# Designing a minibinder against nucleoid-associated protein OG318_26440

The target is the nucleoid-associated protein OG318_26440 from Actinomycetes, or possibly one domain of it.

Target sequence: MTTPLGSHRPDMQQFFQQAQAMQRNLLNAQQELATLQVQATSGNGAVRATVSGSAQLQRLDIAPEVADPHDTEGLAALVLAAIREATESAKELAEQKLMPTIAQTFTDSIGVNLQGVPGGN

Starting binder sequence: SEEELEEEFEELKERIKEMKKENGLDEEEKAEFVEEALNLVLKRFMENGDIPRVIEDMIEFHQAFN

Structure prediction before any mutation:
């Protein structure tokens, strides 16, 4: 026996609509993150790494002053440091962009107003 | 790891159900559990990007709270 559509379960219908909206919003947020760029530096600015909002490495800029063929270990350390920092910043950006979308559905479906949710407008 | 994360999800759902049975949840307690649940859902999504799984996680928490 199938339940008729409409007014029999309005809270479940509202929940399904909210879940579908969240699915679309999460997909859109993932696409937006891929278009954003995050940068970090090491070696007092001598090495700069650029990653996407999804933490894909896109660019490295290395100053000639630290591109020393006689100290490749030092250069590698600076490159890794810049990439690690940029990746951490991209993670923070992704959390900032994604949390409001997820929190909105919880707030609407469970009826709790959350403090501290980024972008809770 | 995914195994550790699944244990965190199950543990939180059990804590919600136990606290609800024992004393009921006031609004502050409910908000604290919701924030913890959101962090777990976000943590899993950040690891795998699995949108259908986020929906499943949300449904399971909704059932635990209600």
């Amino acid at each position: 026996m199938t339940t008729p559509l409409g007014s029999h379960r309005p809270d479940m219908q509202q929940f399904f609509q909210q879940a579908q909206a969240m699915q679309r919003n999460l997909l859109n947020a993932q696409q937006e993150l891929a278009t954003l760029q995050v940068q970090a530096t090491s070696g007092n600015g001598a090495v700069r790494a650029t990653v996407s909002g999804s933490a894909q490495l896109q660019r490295l800029d290395i100053a000639p002053e630290v591109a020393d063929p006689h100290d490749t270990e030092g250069l590698a350390a600076l490159v890794l440091a810049a990439i690690r920092e940029a990746t951490e910043s991209a993670k923070e950006l992704a959390e900032q962009k994604l949390m409001p979308t997820i929190a909105q559905t919880f707030t609407d479906s469970i009826g709790v107003n959350l403090q501290g949710v980024p972008g809770g407008n | 790891s995914e195994e550790e994360l699944e244990e965190e999800f199950e543990e939180l759902k059990e804590r919600i159900k136990e606290m609800k049975k024992e004393n009921g949840l006031d609004e502050e307690e409910k908000a604290e559990f919701v924030e913890e649940a959101l962090n777990l859902v976000l943590k899993r999504f950040m690891e795998n990007g699995d949108i259908p799984r986020v929906i499943e996680d949300m449904i399971e928490f909704h059932q635990a709270f209600n």

The structures and all effects on binding below are a prediction model's educated guesses, not measurements.

## The two ends of binder helix 2

The first mutant combines K30->V and F45->E on the binder's helix 2. K30 lies against target I110 and V112 and hydrogen bonds to the I110 backbone, while F45 rests on target Q30 and L98. The pair is predicted to bind far more weakly, and the model cannot place it reliably. Valine cannot make that side-chain hydrogen bond, and glutamate brings a charge next to a leucine, so either could be responsible.

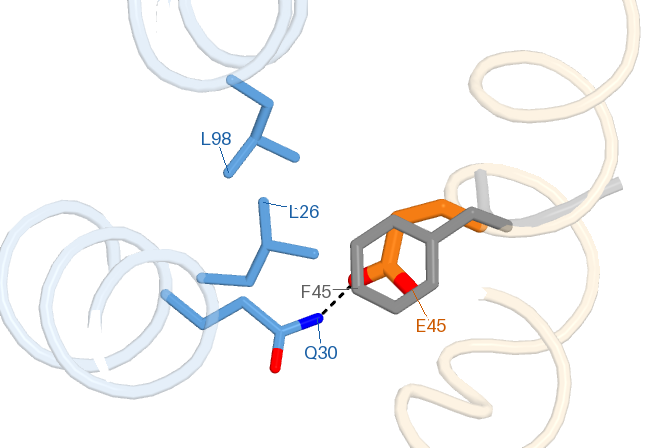
F45->E with target L26, Q30 and L98, showing the old side chain in gray, the new one in orange and the target's residues in blue. Throughout, dashed lines are the polar contacts of just the one model drawn; some don't hold up in repeat predictions, and the text doesn't count them.

Next comes F45->L alone, again replacing the ring that meets target Q30 and L98. This is predicted to strengthen binding, and it becomes the best design so far. Leucine keeps L98 and reaches target L26, while binder I51 picks up target Q30 and binder V54 loosens from L26. A smaller side chain that is still hydrophobic probably fits better between the two target leucines.

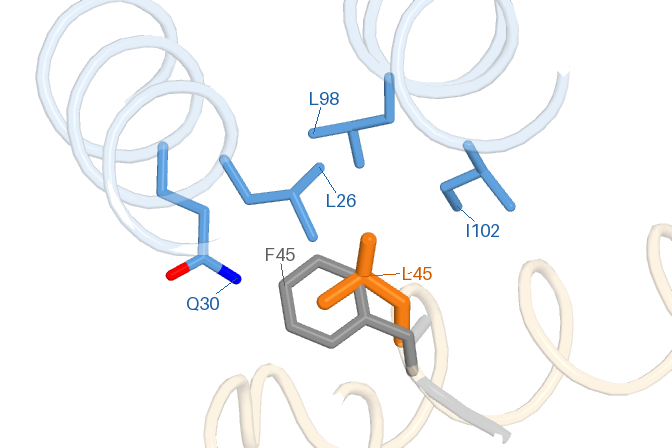
F45->L with target L26, Q30, L98 and I102.

## Helix 3 and the neighboring face of helix 2

With L45 in place, the next mutant pairs V41->I with H62->Y. Binder V41 on helix 2 touches target I102, and H62 on helix 3 touches target F15 and S109. The combination is predicted to be neutral and is not kept. I41 only grazes I102, and Y62 retains S109 but not F15. Binder K30 recovers its hydrogen bond to target I110, while binder I55 and M58 lose target Q23 and I102, respectively. Gains and losses may simply cancel.

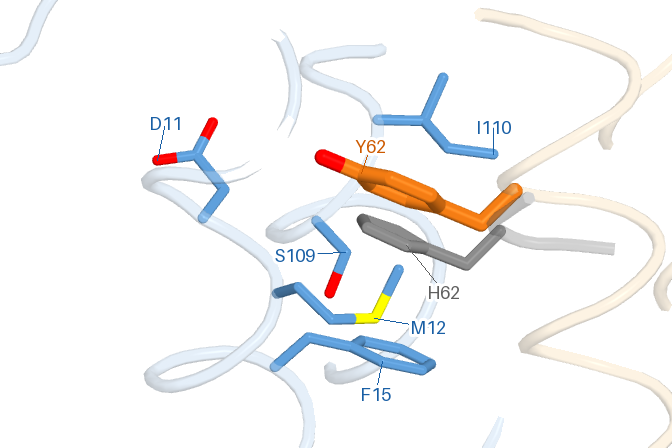
H62->Y with target D11, M12, F15, S109 and I110.

I59->V trims a helix 3 residue that leans on target F15. Predicted binding is about the same, so I59 stays. Valine still reaches F15, which suggests that isoleucine's extra methyl group adds little here.

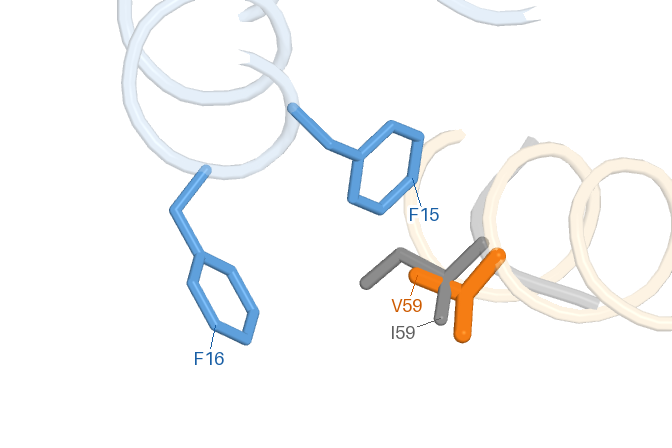
I59->V with target F15 and F16.

V34->S and M46->Q change two hydrophobic residues on helix 2. V34 sits against target F106, V112 and L114, and M46 lies along target K91, A94 and E95. This mutant comes out far behind in the prediction, with no dependable bound structure, and is dropped. Serine is a poor chemical match for the greasy patch around F106, though the more polar glutamine at 46 could also contribute.

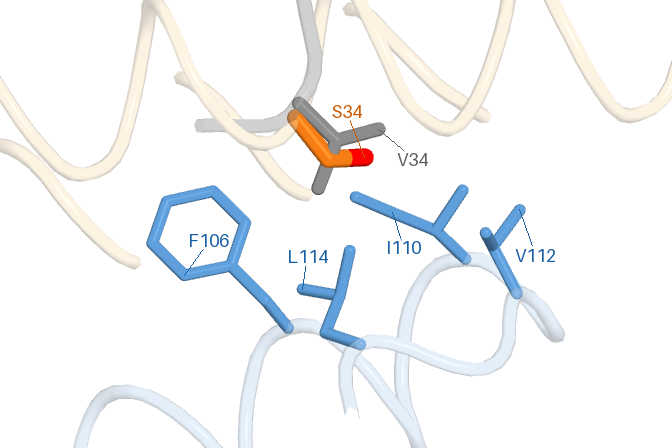
V34->S with target F106, I110, V112 and L114.

Now I59->V and H62->Y are tried together, replacing binder residues that share target F15, with H62 also touching S109. The prediction is essentially unchanged, and neither is adopted. V59 holds on to F15, and this time Y62 spreads across target M12, F15, S109 and I110. That broader coverage does not translate into tighter predicted binding.

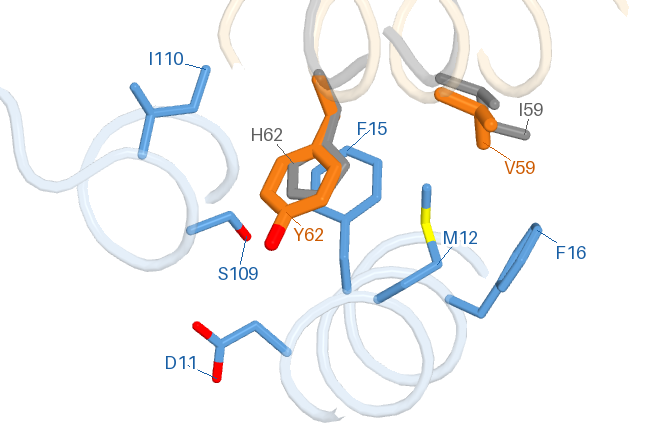
H62->Y and I59->V with target D11, M12, F15, F16, S109 and I110.

The next substitutions are A37->W and I51->V. A37 on helix 2 faces target F106, and I51 at the start of helix 3 meets target Q23, L26, L27 and Q30. The result is expected to be a weaker binder and is set aside. Tryptophan finds no partner beyond F106, and valine loses Q30. Binder M58 shifts from target I102 toward F15 and A19, and binder F61 gains target I110. The bulky ring may be nudging the helices out of place, but its effect cannot be separated from the trimming at 51.

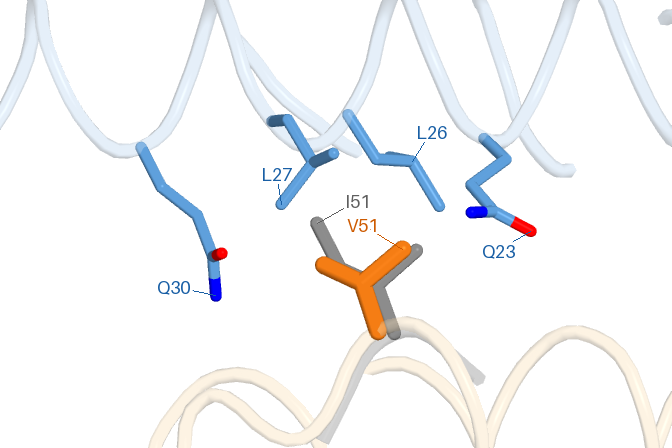
I51->V with target Q23, L26, L27 and Q30.

E35->N and M46->R both fall on helix 2, where E35 only brushes target L114 and M46 covers target K91, A94 and E95. Together they are predicted to be deleterious, so both are discarded. N35 has no lasting contact, while R46 forms a salt bridge with E95 in place of methionine's packing. Binder L38, L42 and L45 lose target I102, E95 and L26, respectively. An exposed salt bridge pays a price for shedding water, and this one probably cannot make up for the looser helix.

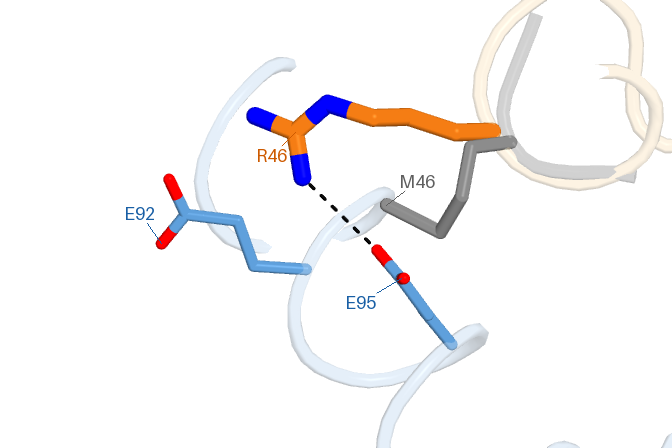
M46->R with target E92 and E95, the old binder superimposed on the new pose.

H62->I puts an aliphatic side chain where the binder's histidine meets target F15 and S109. It is predicted to be neutral, and histidine stays. Isoleucine keeps both partners and adds target M12, F106 and I110, while binder V41 gains F106. The contacts do not explain the lack of benefit, but position 62 appears to accept quite different shapes.

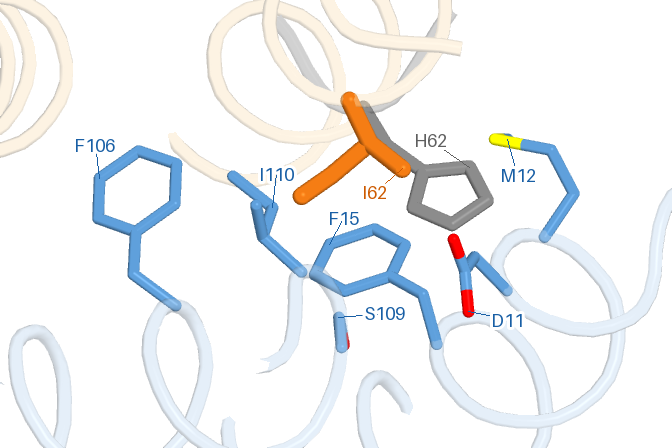
H62->I with target D11, M12, F15, F106, S109 and I110.

## The edges of the interface

K30->G and F65->Y alter the start of helix 2 and the end of helix 3. Binder K30 rests on target I110 and V112, and binder F65 also touches I110. The mutant is predicted to bind more weakly and is not carried forward. Tyrosine preserves the I110 contact, whereas glycine makes no stable contact. Glycine is the likelier cause, since it removes lysine's long carbon chain and tends to destabilize helices, though neither change is tested alone.

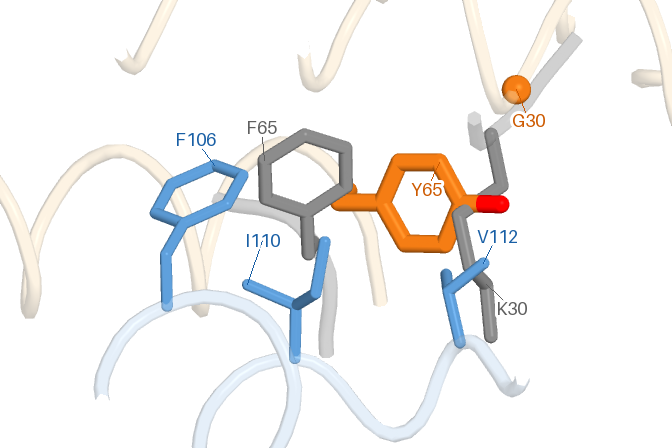
F65->Y and K30->G with target F106, I110 and V112.

The following mutant has L45->I and H62->Q. Binder L45 sits between target L26 and L98, and H62 meets target F15 and S109. It comes out behind in the prediction, so both old residues remain. I45 loses L26 and only skims target Q30, L98 and I102. Q62 trades its partners for target I110, and binder M58 loses I102. Since 62 tolerates other changes, I suspect 45, where branching close to the backbone may spoil leucine's fit.

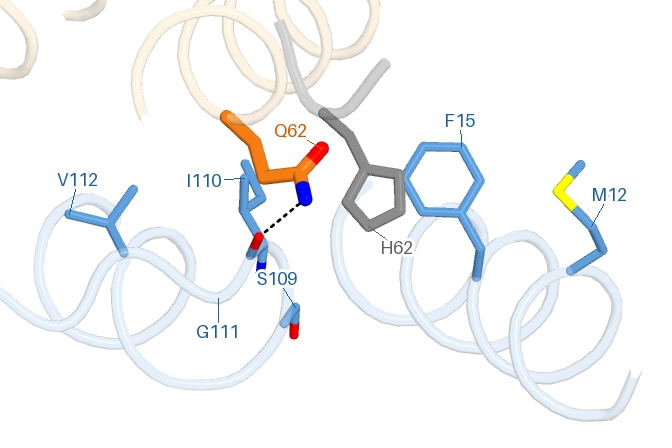
H62->Q with target M12, F15, S109, I110, G111 and V112.

M46->E comes paired with V54->A. Binder M46 lies along target K91, A94 and E95, while V54 on helix 3 has only slight contact with target M22 and L26. The pair is predicted to weaken binding severely and is rejected, with no trustworthy complex emerging. Glutamate could be repelled by E95 despite the nearby K91, and alanine may leave a gap. Every mutant that replaces M46 with something polar has fallen behind in the prediction, though always with a second substitution.

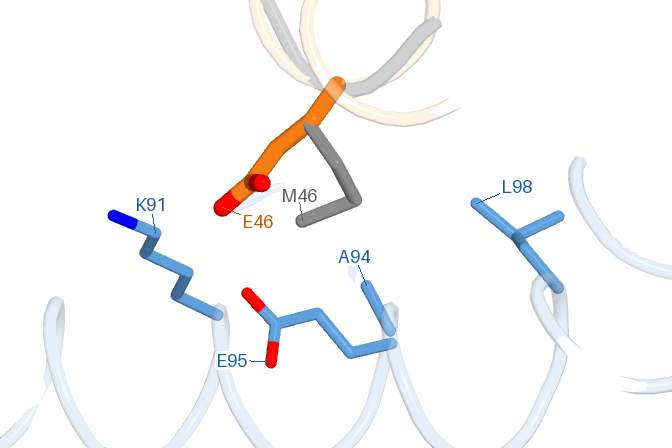
M46->E with target K91, A94, E95 and L98, the mutant superimposed on the earlier design's pose.

## The central faces of both helices

I55->M changes a helix 3 residue that contacts target M22 and Q23. Binding is predicted to stay about level, and the substitution is not kept. Methionine holds both partners and extends to target A19. Binder V41 gains target F106, but binder M58 loses target I102. The site seems to have room for a longer, more flexible side chain.

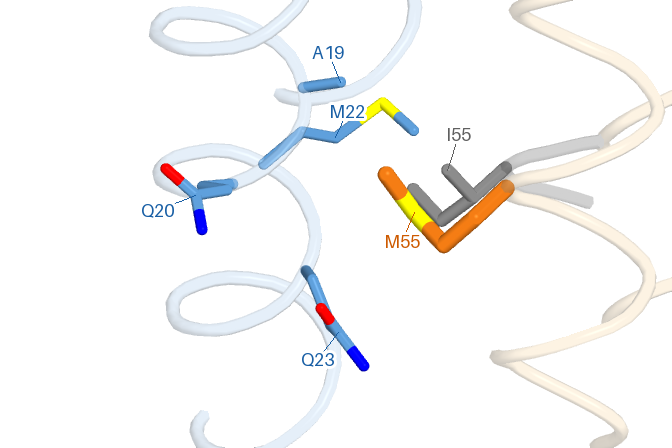
I55->M with target A19, Q20, M22 and Q23.

V41->I now appears alone, enlarging the binder residue that faces target I102. It is predicted to be neutral, so valine stays. Isoleucine touches the same I102 and nothing new, so the added methyl group apparently has no useful space to fill.

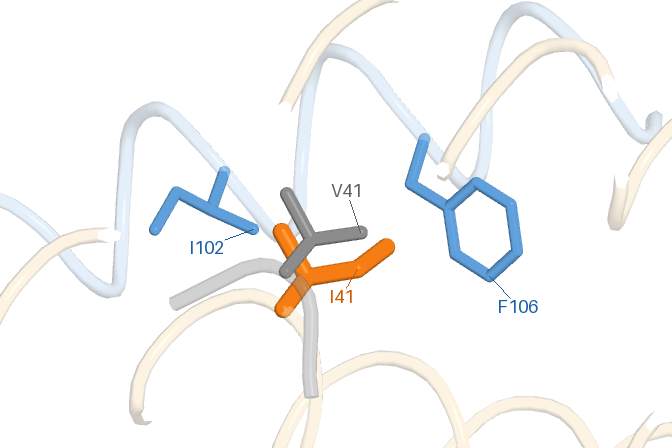
V41->I with target I102 and F106.

L42->I and L45->A change leucines on adjacent turns of helix 2. L42 contacts target E95, M99 and I102, and L45 contacts target L26 and L98. This is expected to be a much weaker binder and is dropped, and its position on the target is uncertain. Alanine is probably too short to bridge L26 and L98, and isoleucine at 42 may compound the problem by reshaping the neighboring surface.

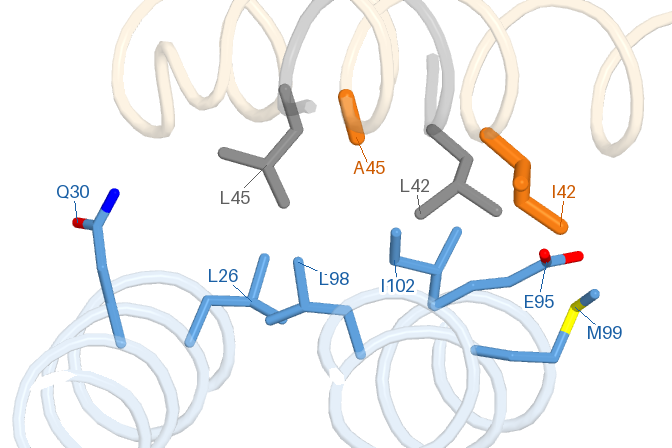
L42->I and L45->A with target L26, Q30, E95, L98, M99 and I102.

Next are L38->W and I59->T. Binder L38, in the middle of helix 2, nestles against target I102, A103 and F106, and binder I59 touches target F15. The mutant is predicted to bind far more weakly and is abandoned, again without a reliable bound arrangement. Tryptophan may be too large for the space at 38. Threonine is shaped like the tolerated valine, but its hydroxyl beside F15 could cost something too.

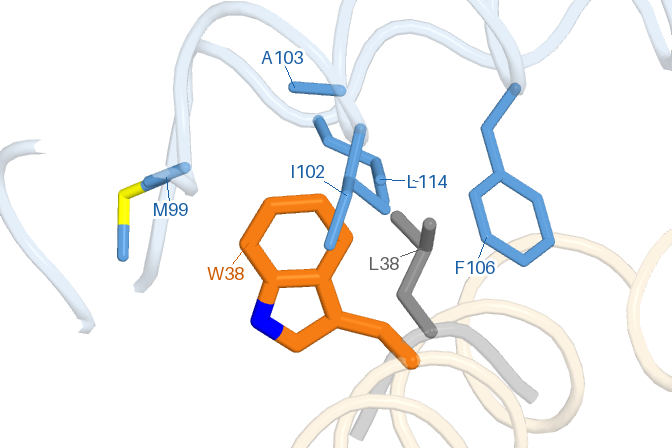
L38->W with target M99, I102, A103, F106 and L114.

I55->R and M58->V sit one turn apart on helix 3. I55 contacts target M22 and Q23, and M58 reaches target M22, I102, T105 and F106. The pair is predicted to be beneficial, and both go into the best design so far. R55 lies along target A19 and Q23, while V58 keeps M22 and F106 but gives up I102 and T105. Perhaps the compact valine lets the helix settle, while arginine offers a carbon chain for packing and a polar tip suited to glutamine. Neither can be credited alone.

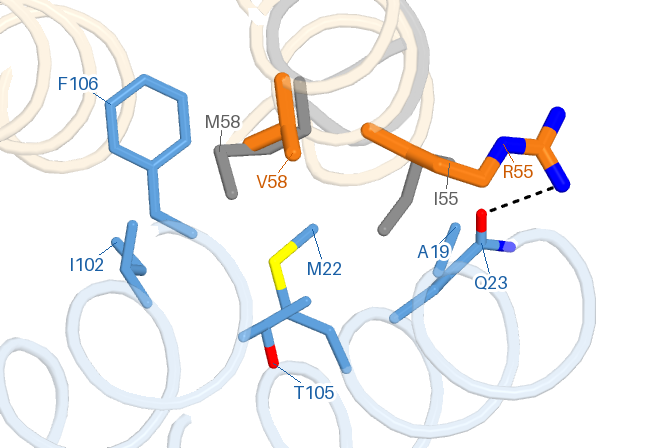
M58->V and I55->R with target A19, M22, Q23, I102, T105 and F106.

On that background come L38->Q and I51->P. Binder L38 now touches target M99, I102, A103 and F106, and binder I51 touches target Q23, L26, L27 and Q30. This mutant comes out ahead in the prediction and becomes the best design so far. Both new residues keep all those partners. In addition, binder L42 gains target I102, binder P52 gains target Q23, and binder V54 gains target M22. Proline is well suited to the start of a helix and may stiffen it, improving its neighbors' fit. Glutamine is a surprise on such a hydrophobic patch, but it is close to leucine in size and may simply be tolerated.

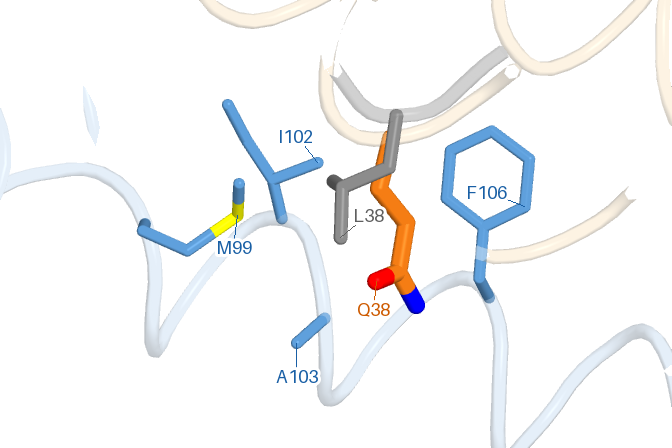
L38->Q with target M99, I102, A103 and F106.

V34->A is then combined with D50->N. Binder V34 sits against target F106 and I110, while D50, in the loop before helix 3, just brushes target Q30. The pair is predicted to be strongly deleterious and is not adopted, and the model finds no convincing way to dock it. Alanine, like serine earlier, may leave the F106 patch underfilled. Losing aspartate could also matter, since it often stabilizes the start of a helix.

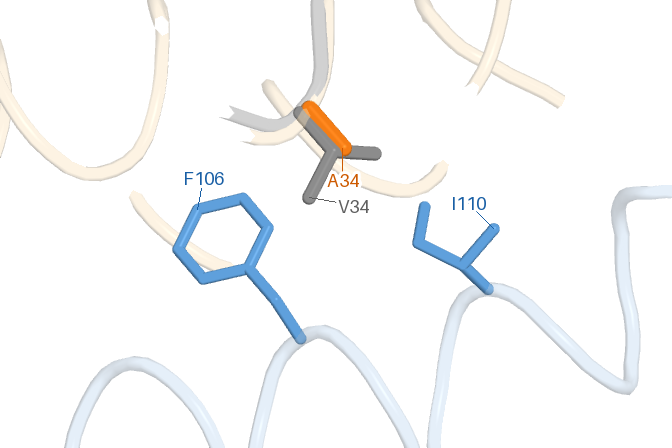
V34->A with target F106 and I110, the mutant superimposed on the earlier design's pose.

## The whole interface

The best design overall carries L38->Q, F45->L, I51->P, I55->R and M58->V. It is predicted to bind far more tightly than the starting binder, and its interface is modelled with confidence. In that model, binder R55 hydrogen bonds to target Q23, and binder H62 to target N113.

Final binder sequence: SEEELEEEFEELKERIKEMKKENGLDEEEKAEFVEEAQNLVLKRLMENGDPPRVREDVIEFHQAFN

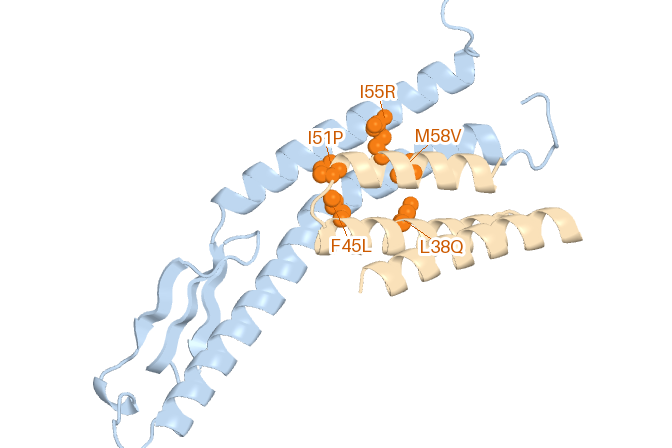
The whole final complex, with the target in pale blue, the binder in pale orange and side chains that differ from the start as orange spheres.

The predictions favor two helices presenting mostly medium-sized, nonpolar side chains to the target's helical surface. On binder helix 2, that means valine at 34 against target F106 and I110, a small residue at 37, valine or isoleucine at 41, and leucine at 42 against target M99 and I102. Position 38 accommodates leucine or glutamine. Leucine at 45, bridging target L26 and L98, is the only gain traced to a single substitution. Methionine is preferred at 46 along target K91, A94 and E95, and lysine is worth keeping at 30.

On binder helix 3, the predictions favor proline at 51 against target L26 and L27, arginine at 55 beside target Q23, and valine at 58 against target M22 and F106, though each arrives as half of a pair. Position 59 takes isoleucine or valine against target F15, and 62 takes histidine, tyrosine or isoleucine equally well.

The changes to avoid, all inferred from double mutants, are tryptophan at 37 or 38, glycine or valine at 30, smaller residues at 34, isoleucine, alanine or glutamate at 45, and polar or charged residues at 46. Extra contacts alone are a poor guide, and the predictions seem to favor side chains whose size and shape let both helices sit well together.